Side-chain replacements in a nanobody against the MutS2 Smr domain

One helical glutamate, approached at once by a leucine, an arginine, a serine and an aspartate of the starting nanobody, marks this site on the Smr domain of endonuclease MutS2 from Symbiobacterium thermophilum. All structures and outcomes described here come from computation, with none measured experimentally.

Target: VDLRGLMVEEALERVDKFLDDAVLAGLPQVRIIHGKGTGALRKAVTEALRHDRRVESYRLGGVGEGGDGVTVAKLR

Starting nanobody: QLQLVESGGGLVQAGGSLRLSCTASGFSLRMGWFRQGPGKEREFVASIRYSGDDIYYADSVKGRFTISRDNAKNTLYLQMNSLKSEDTAVYYCATAVAPIRDVAAPDEYHYWGKGTRVTVSS

In silico complex, binder last:
């Protein structure tokens, strides 16, 4: 899911819906594009993932995954 | 770790007013007030989203209490007017950092303050 350009409140609502859809689709992991910017969107997203029961773990993207503008979340 | 610090509690006469404050150490998508009276379970008081809309009140406080927030200061307020003895409780600030389904359910909130005591005397 691509969150770039969204206000934090809308972005978190988008992630919530996206994770529901991903779980229903049985995806083992997902990519969440938040961008680099000030880091505000990244911080809000990772804090939400930290408390999300659908998420096993998460990390910033590596080379070829979008780097620190992307969070990769492993689903349970 | 998000930290919450409540203030503004105290002793007030019935019919009086108090204003509670809660300062958060970081971003919070939804903030709410809960209270626990003597011998009672913790109950929902009010909740407000970051945008300042999507406001909910418990029926027992509607028309008397007003919730608001100042996002520049990460601060939540509860203006309590026309106080009654049954409003006597420890008031807790709570936050959710992600969307939740039931704004009145304590277990859906992610971080909690230590509480501030409000005593309403007759």
């Amino acid at each position: 899911v691509d969150l770039r350009g969204l206000m934090v409140e809308e972005a978190l609502e988008r992630v919530d819906k996206f994770l529901d859809d991903a779980v229903l689709a049985g995806l083992p992991q997902v990519r969440i594009i938040h961008g680099k910017g000030t880091g505000a969107l990244r911080k809000a997203v990772t804090e939400a993932l930290r408390h999300d029961r659908r998420v096993e773990s998460y990390r910033l993207g590596g080379v070829g995954e979008g780097g620190d503008g992307v969070t990769v979340a492993k689903l349970r | 770790q998000l930290q919450l610090v409540e203030s503004g509690g105290g002793l007030v006469q019935a019919g009086g007013s108090l204003r509670l404050s809660c300062t958060a150490s970081g971003f919070s998508l939804r903030m709410g007030w809960f209270r626990q009276g003597p011998g009672k379970e913790r109950e929902f008081v009010a909740s407000i989203r970051y945008s300042g809309d999507d406001i909910y009140y418990a029926d027992s406080v509607k028309g008397r209490f007003t919730i608001s927030r100042d996002n520049a200061k990460n601060t939540l307020y509860l203006q309590m007017n026309s106080l009654k003895s049954e409003d006597t409780a420890v008031y807790y600030c709570a936050t959710a950092v992600a969307p939740i389904r039931d704004v009145a359910a304590p277990d859906e909130y992610h971080y909690w303050g230590k509480g501030t005591r409000v005593t309403v005397s007759s």

Residues are numbered sequentially along each chain, without an antibody scheme. The glutamate is target Glu9, which forms an acidic stretch with Glu13, Asp16 and Asp20, met by binder Arg49 and Arg101. Binder Phe27, Leu29 and Pro99 surround target Leu12, while binder Val97, His110 and Tyr111 gather at target His51. Each mutant is made from and compared with the parent, the best design so far.

L29V, S51K and V97H together are predicted to be strongly deleterious. In the parent, Leu29 rests against target Glu9 and Leu12, Ser51 hydrogen-bonds to Glu9, and Val97 touches target Glu47 and His51. The mutant cannot be placed reliably, and no single replacement can be blamed.

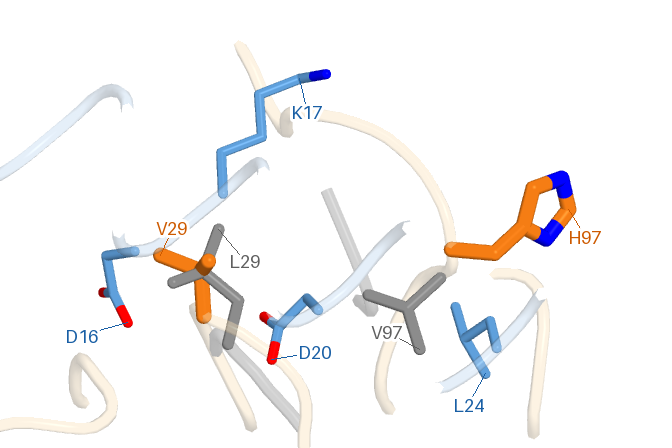
L29V and V97H near target Asp16, Lys17, Asp20 and Leu24, with the parent overlaid on the new pose (old side chains gray, new ones orange, target residues blue). Here and below, any dashes link polar atoms that lie close in one sampled model; only those that persist from model to model count as bonds in the text.

A105R is predicted to be neutral and is not kept. Neither side chain makes lasting contact with the target. Binder Arg101 loses both its salt bridge to target Asp20 and its proximity to the like-charged Arg54, changes that may offset each other.

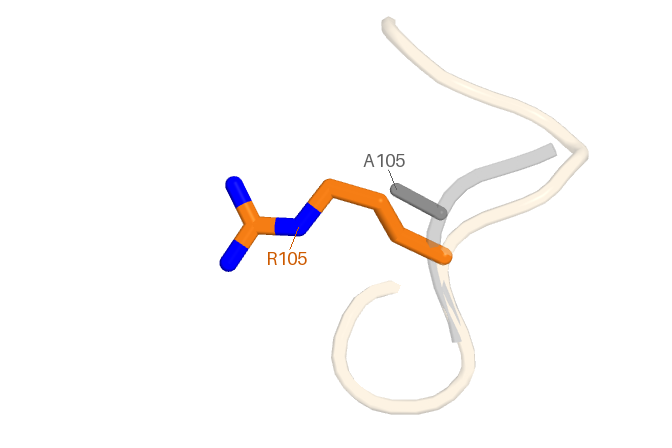
A105R, with no target residue close enough to draw.

With D53S, the modelled interaction gets slightly stronger. Binder Asp53 holds a negative charge near target Glu9, whereas the uncharged serine has no steady partner. The gain probably comes from relieving repulsion, which needs no new contact. This mutant becomes the parent.

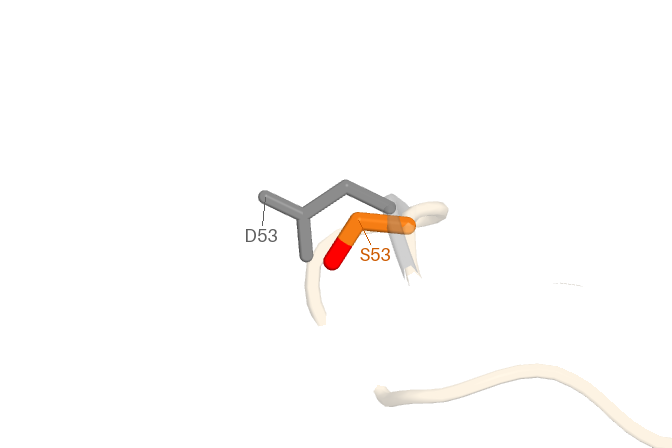
D53S, with no target residue within drawing range.

Combining L29M, S51R and Y111W makes the modelled interaction much weaker. The parent's Leu29 touches target Glu9, Ser51 grazes it, and Tyr111 hydrogen-bonds to target Glu47, Arg50 and His51. Tryptophan lacks the tyrosine hydroxyl and might disrupt that network, but the mutant's position is too uncertain to tell.

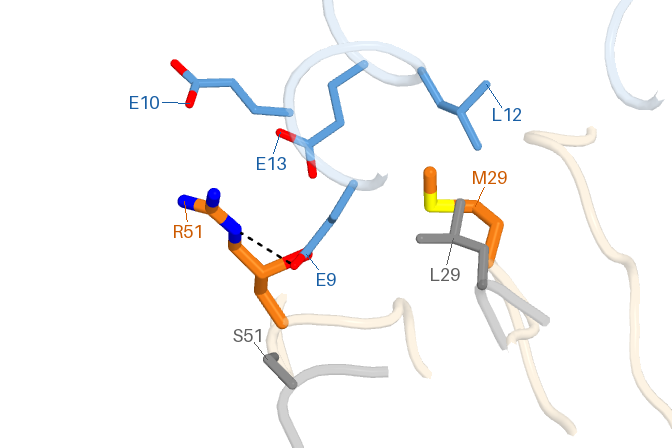
L29M and S51R beside target Glu9, Glu10, Leu12 and Glu13.

The P99R and I100L pair is predicted to be severely deleterious. Binder Pro99 nestles against target Leu12, Glu13 and Asp16, while Ile100 has no stable contact. Arginine might seem suited to those acids, yet no dependable arrangement emerges, perhaps because proline's compact ring matters more than charge.

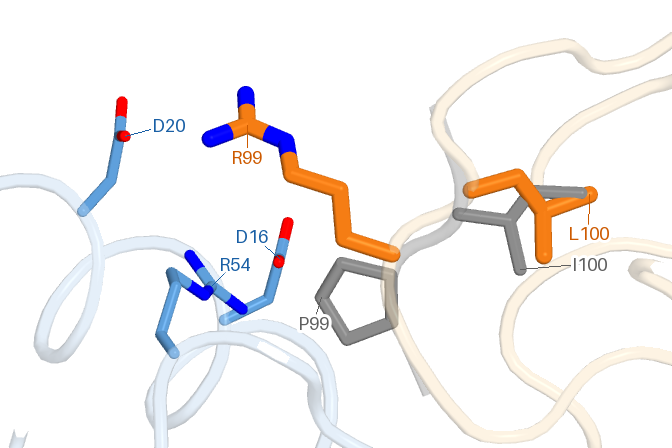
P99R and I100L near target Asp16, Asp20 and Arg54, with the parent overlaid on the new pose.

R30Y, P99R and A104Y greatly weaken the modelled interaction. Of the replaced binder residues, only Pro99 engages the target. Its loss is the simplest explanation, although the mutant's unresolved placement leaves room for effects from the other two.

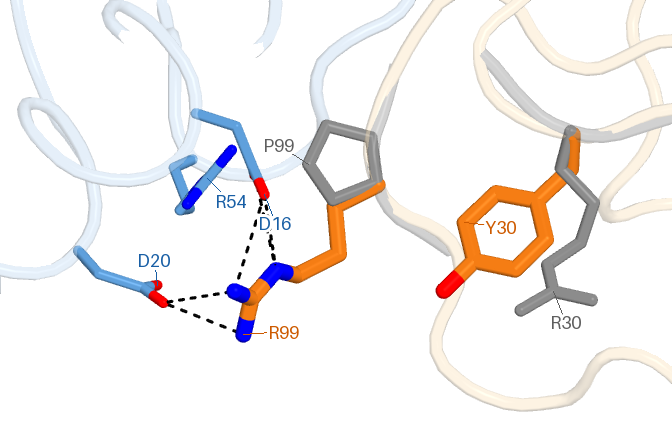
P99R and R30Y near target Asp16, Asp20 and Arg54, with the parent superimposed.

A98S with A105G is predicted to be deleterious. Binder residue 98 touches target Ala48 before and after, and residue 105 stays uninvolved. Binder Phe27 gains contact with target Ala44, while binder Arg101 nears the like-charged target Arg53. That repulsion, a hydroxyl facing a methyl group, or glycine's flexibility could each contribute.

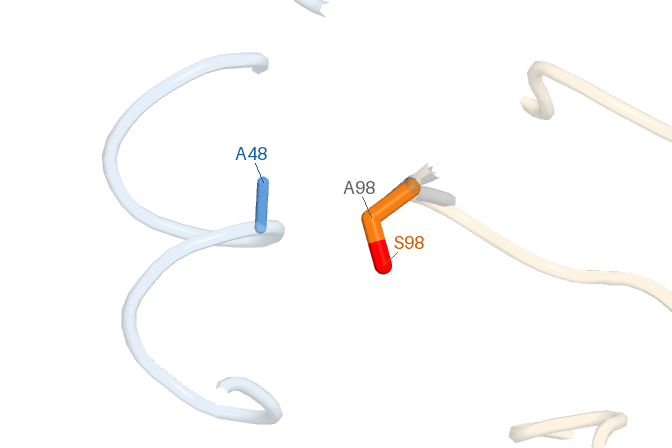
A98S beside target Ala48.

A much weaker modelled interaction follows from S51N, A98V and P99Y. All three enlarge binder side chains that meet the target: Ser51 lightly at Glu9, Ala98 at Ala48, and Pro99 at Leu12, Glu13 and Asp16. Crowding is plausible, though there is no trustworthy complex to confirm it.

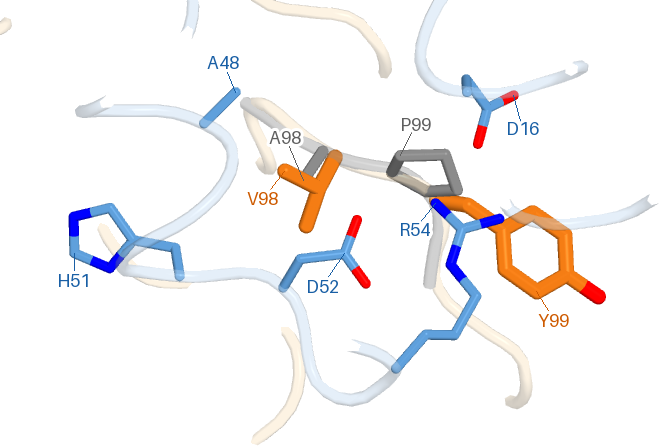
P99Y and A98V near target Asp16, Ala48, His51, Asp52 and Arg54, with the parent superimposed.

D102I, A104S and D107S are jointly predicted to be neutral, so the parent stays. None of these binder positions holds a target contact before or after. Binder Phe27 newly reaches target Ala44, without evident benefit.

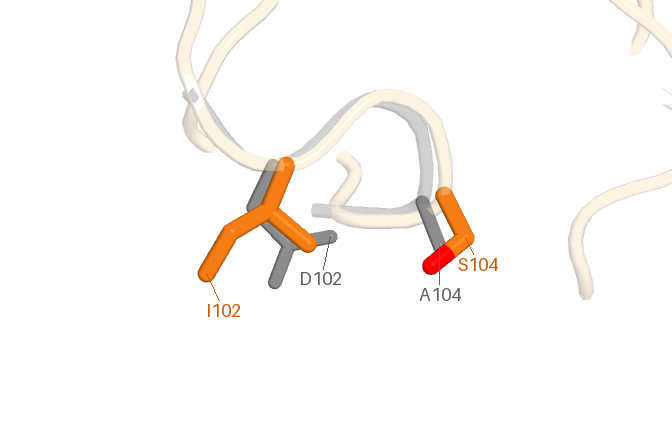
D102I and A104S, with no target residue near enough to show.

V97L, H110L and Y111T are predicted to be highly deleterious. All three parent residues lie against target His51, and Tyr111 adds hydrogen bonds that the short threonine is unlikely to reproduce. The mutant finds no well-defined position, suggesting that this cluster matters as a group.

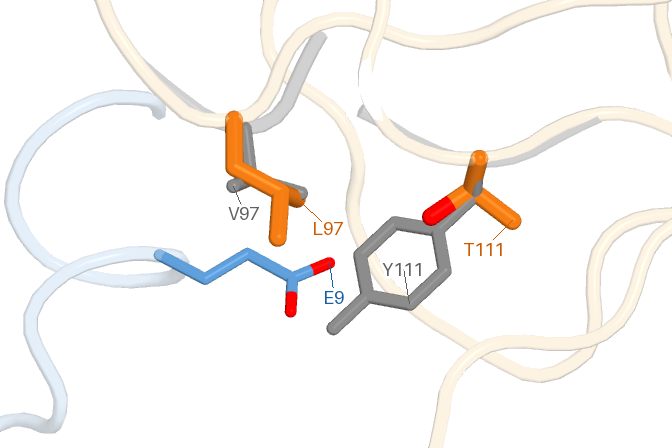
V97L and Y111T with target Glu9, the parent overlaid on the new pose.

L29Y with V103P is predicted to be beneficial. The parent's Leu29 touches only target Glu9, whereas Tyr29 spans Glu9, Leu12 and Glu13 and hydrogen-bonds to Glu13. A ring tipped with a hydroxyl suits this partly nonpolar, partly acidic surface. Binder residue 103 has no steady contact in either form, though proline could help by stiffening the loop. Both replacements are carried forward.

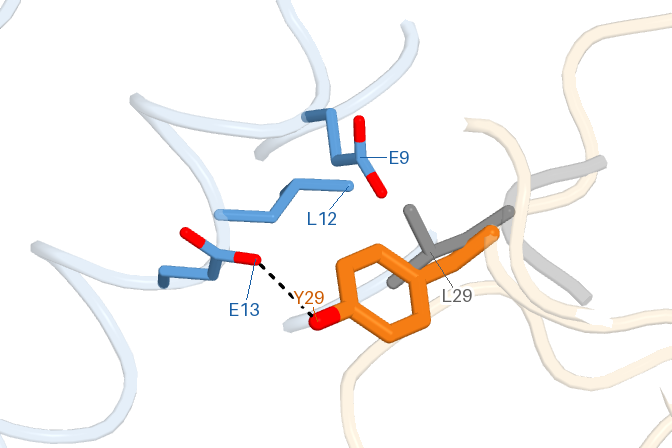
L29Y beside target Glu9, Leu12 and Glu13.

P99W alone makes the modelled interaction far weaker. The binder proline's fit against target Leu12, Glu13 and Asp16 gives way to an uncertain placement. Here the effect belongs to one position, where tryptophan is probably too bulky or fails to preserve the loop's shape.

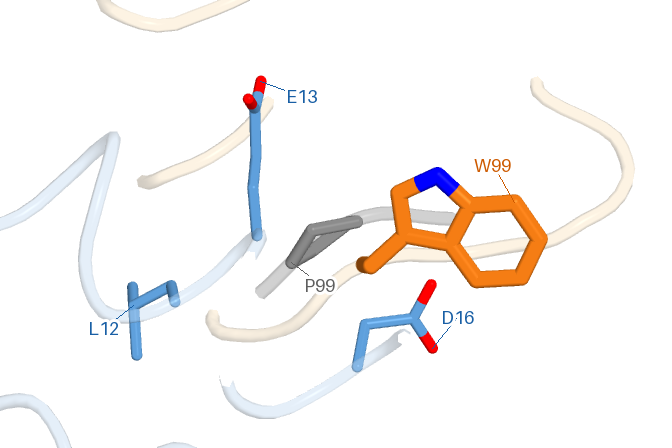
P99W beside target Leu12, Glu13 and Asp16.

With F27L and S51N, the modelled interaction gets weaker. Binder Phe27 covers target Val8 and Leu12, but leucine reaches only Val8. Binder Ser51 hydrogen-bonds to target Glu9 in this parent, and asparagine does not. Binder Tyr29, Arg49 and Val97 also let go of target Leu12, Glu9 and His51, respectively, and a new salt bridge and backbone hydrogen bond between binder Asp107 and target Arg53 apparently fail to compensate.

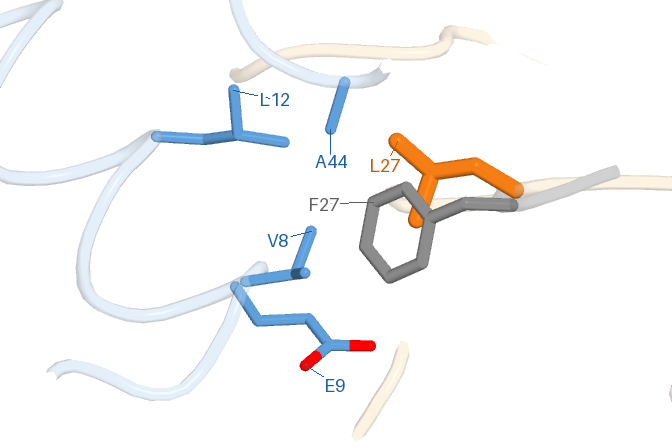
F27L among target Val8, Glu9, Leu12 and Ala44.

The A98S, P99R and A104P mutant is predicted to be strongly deleterious. The parent's Ala98 meets target Ala48 and its Pro99 sits by target Leu12, but the mutant's contacts cannot be assigned. The result matches the other mutants lacking Pro99.

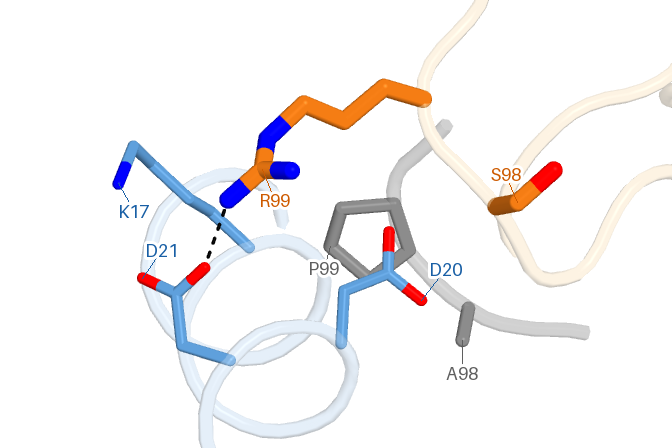
P99R and A98S near target Lys17, Asp20 and Asp21, with the parent superimposed.

R49H, A98V and H110E sharply weaken the modelled interaction. Binder Arg49 forms salt bridges with target Glu9 and Glu13, which a shorter, mostly uncharged histidine is unlikely to sustain. The binder residues facing target Ala48 and His51 change too, and no reliable geometry separates these effects.

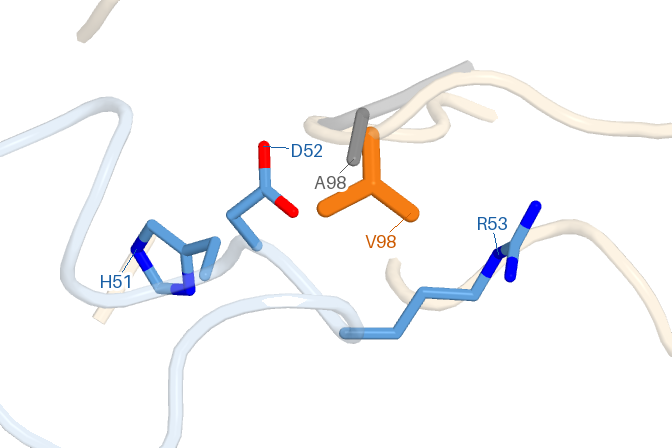
A98V near target His51, Asp52 and Arg53, with the parent superimposed.

For S51R, P99Y and H110Q, the prediction is severely deleterious. The replacements remove the serine bonded to target Glu9, the proline beside target Leu12 and the histidine against target His51. With the mutant's orientation undetermined, their shares of the loss are unknown.

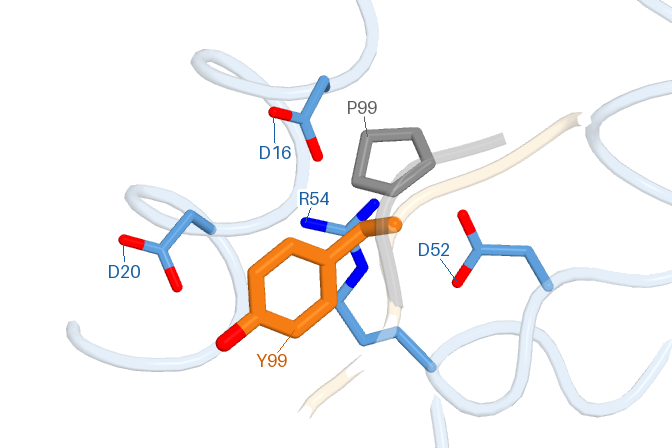
P99Y near target Asp16, Asp20, Asp52 and Arg54, with the parent superimposed.

F27N, R49F and R101S leave the modelled interaction much weaker. Binder Arg101 has only the like-charged target Arg53 as a neighbor in this parent. Losing the ring over target Val8 and Leu12, or the charge facing Glu9 and Glu13, therefore seems a likelier cause, although no credible complex is obtained.

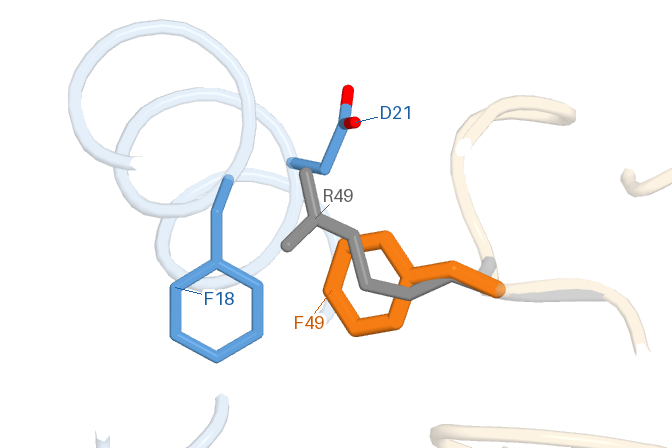
R49F near target Phe18 and Asp21, with the parent superimposed.

R49K with V97F is predicted to be highly deleterious. Binder Lys49 keeps the salt bridges to target Glu9 and Glu13, and Phe97 still meets target Glu47 and His51. However, binder Ala98 leaves target Ala48, and binder Tyr111 loses its hydrogen bond to His51. The larger ring may displace its neighbors, though lysine could also contribute.

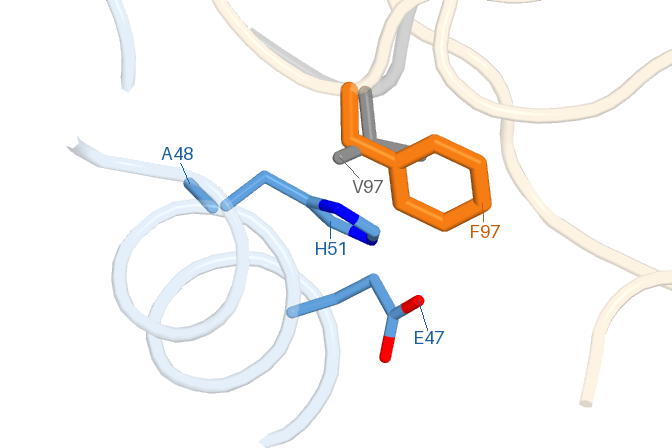
V97F beside target Glu47, Ala48 and His51.

D102S, A104L and D107S are predicted to be slightly beneficial and are kept. None of these binder positions steadily touches the target in either form, and binder Tyr29 slips off target Leu12, so the contacts do not explain the gain. Charge alone is a doubtful explanation, since the earlier mutant lacking both aspartates is neutral.

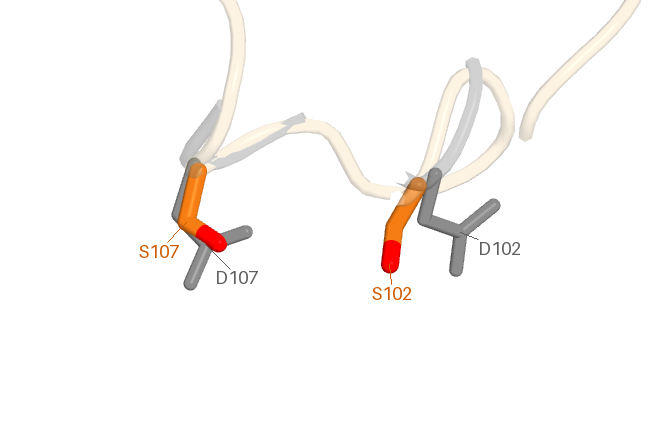
D107S and D102S, with no target residue close enough to draw.

The best design thus carries L29Y, D53S, D102S, V103P, A104L and D107S. Its modelled interaction is far stronger than that of the starting nanobody, and its interface is predicted with moderate confidence.

Final nanobody: QLQLVESGGGLVQAGGSLRLSCTASGFSYRMGWFRQGPGKEREFVASIRYSGSDIYYADSVKGRFTISRDNAKNTLYLQMNSLKSEDTAVYYCATAVAPIRSPLAPSEYHYWGKGTRVTVSS

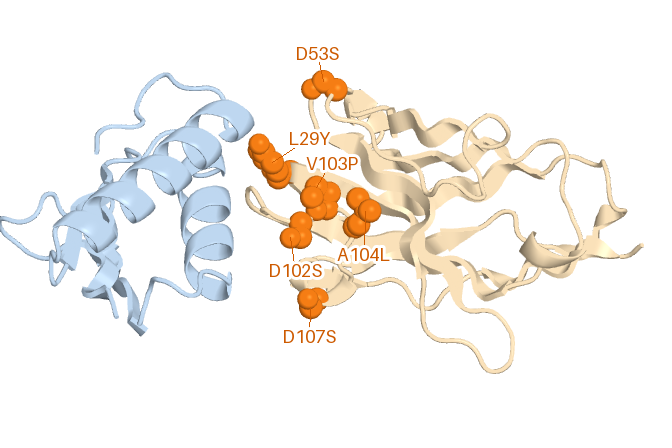
The whole final complex, with the target pale blue, the binder pale orange and side chains that differ from the start as orange spheres.

At target Glu9 and Glu13, the predictions favor a binder offering positive charge and hydrogen bonds: Arg49, a small Ser51 and Tyr29, with an uncharged residue at position 53. Target Val8 and Leu12 suit the aromatic ring of binder Phe27. Around target Glu47, Ala48 and His51, the favored binder keeps compact Val97 and Ala98 alongside His110 and a hydrogen-bonding Tyr111. In the final model, binder Arg101 also pairs with target Asp16 and Asp20, and binder Glu108 with target Arg53.

Most of these preferences rest on combined replacements. The most consistent is for binder Pro99 against target Leu12, Glu13 and Asp16, since every mutant with arginine, tyrosine or tryptophan there fares far worse. The predictions favor keeping that proline and avoiding extra bulk at binder positions 51, 97 and 98, a smaller residue at 27, or an acidic side chain next to target Glu9.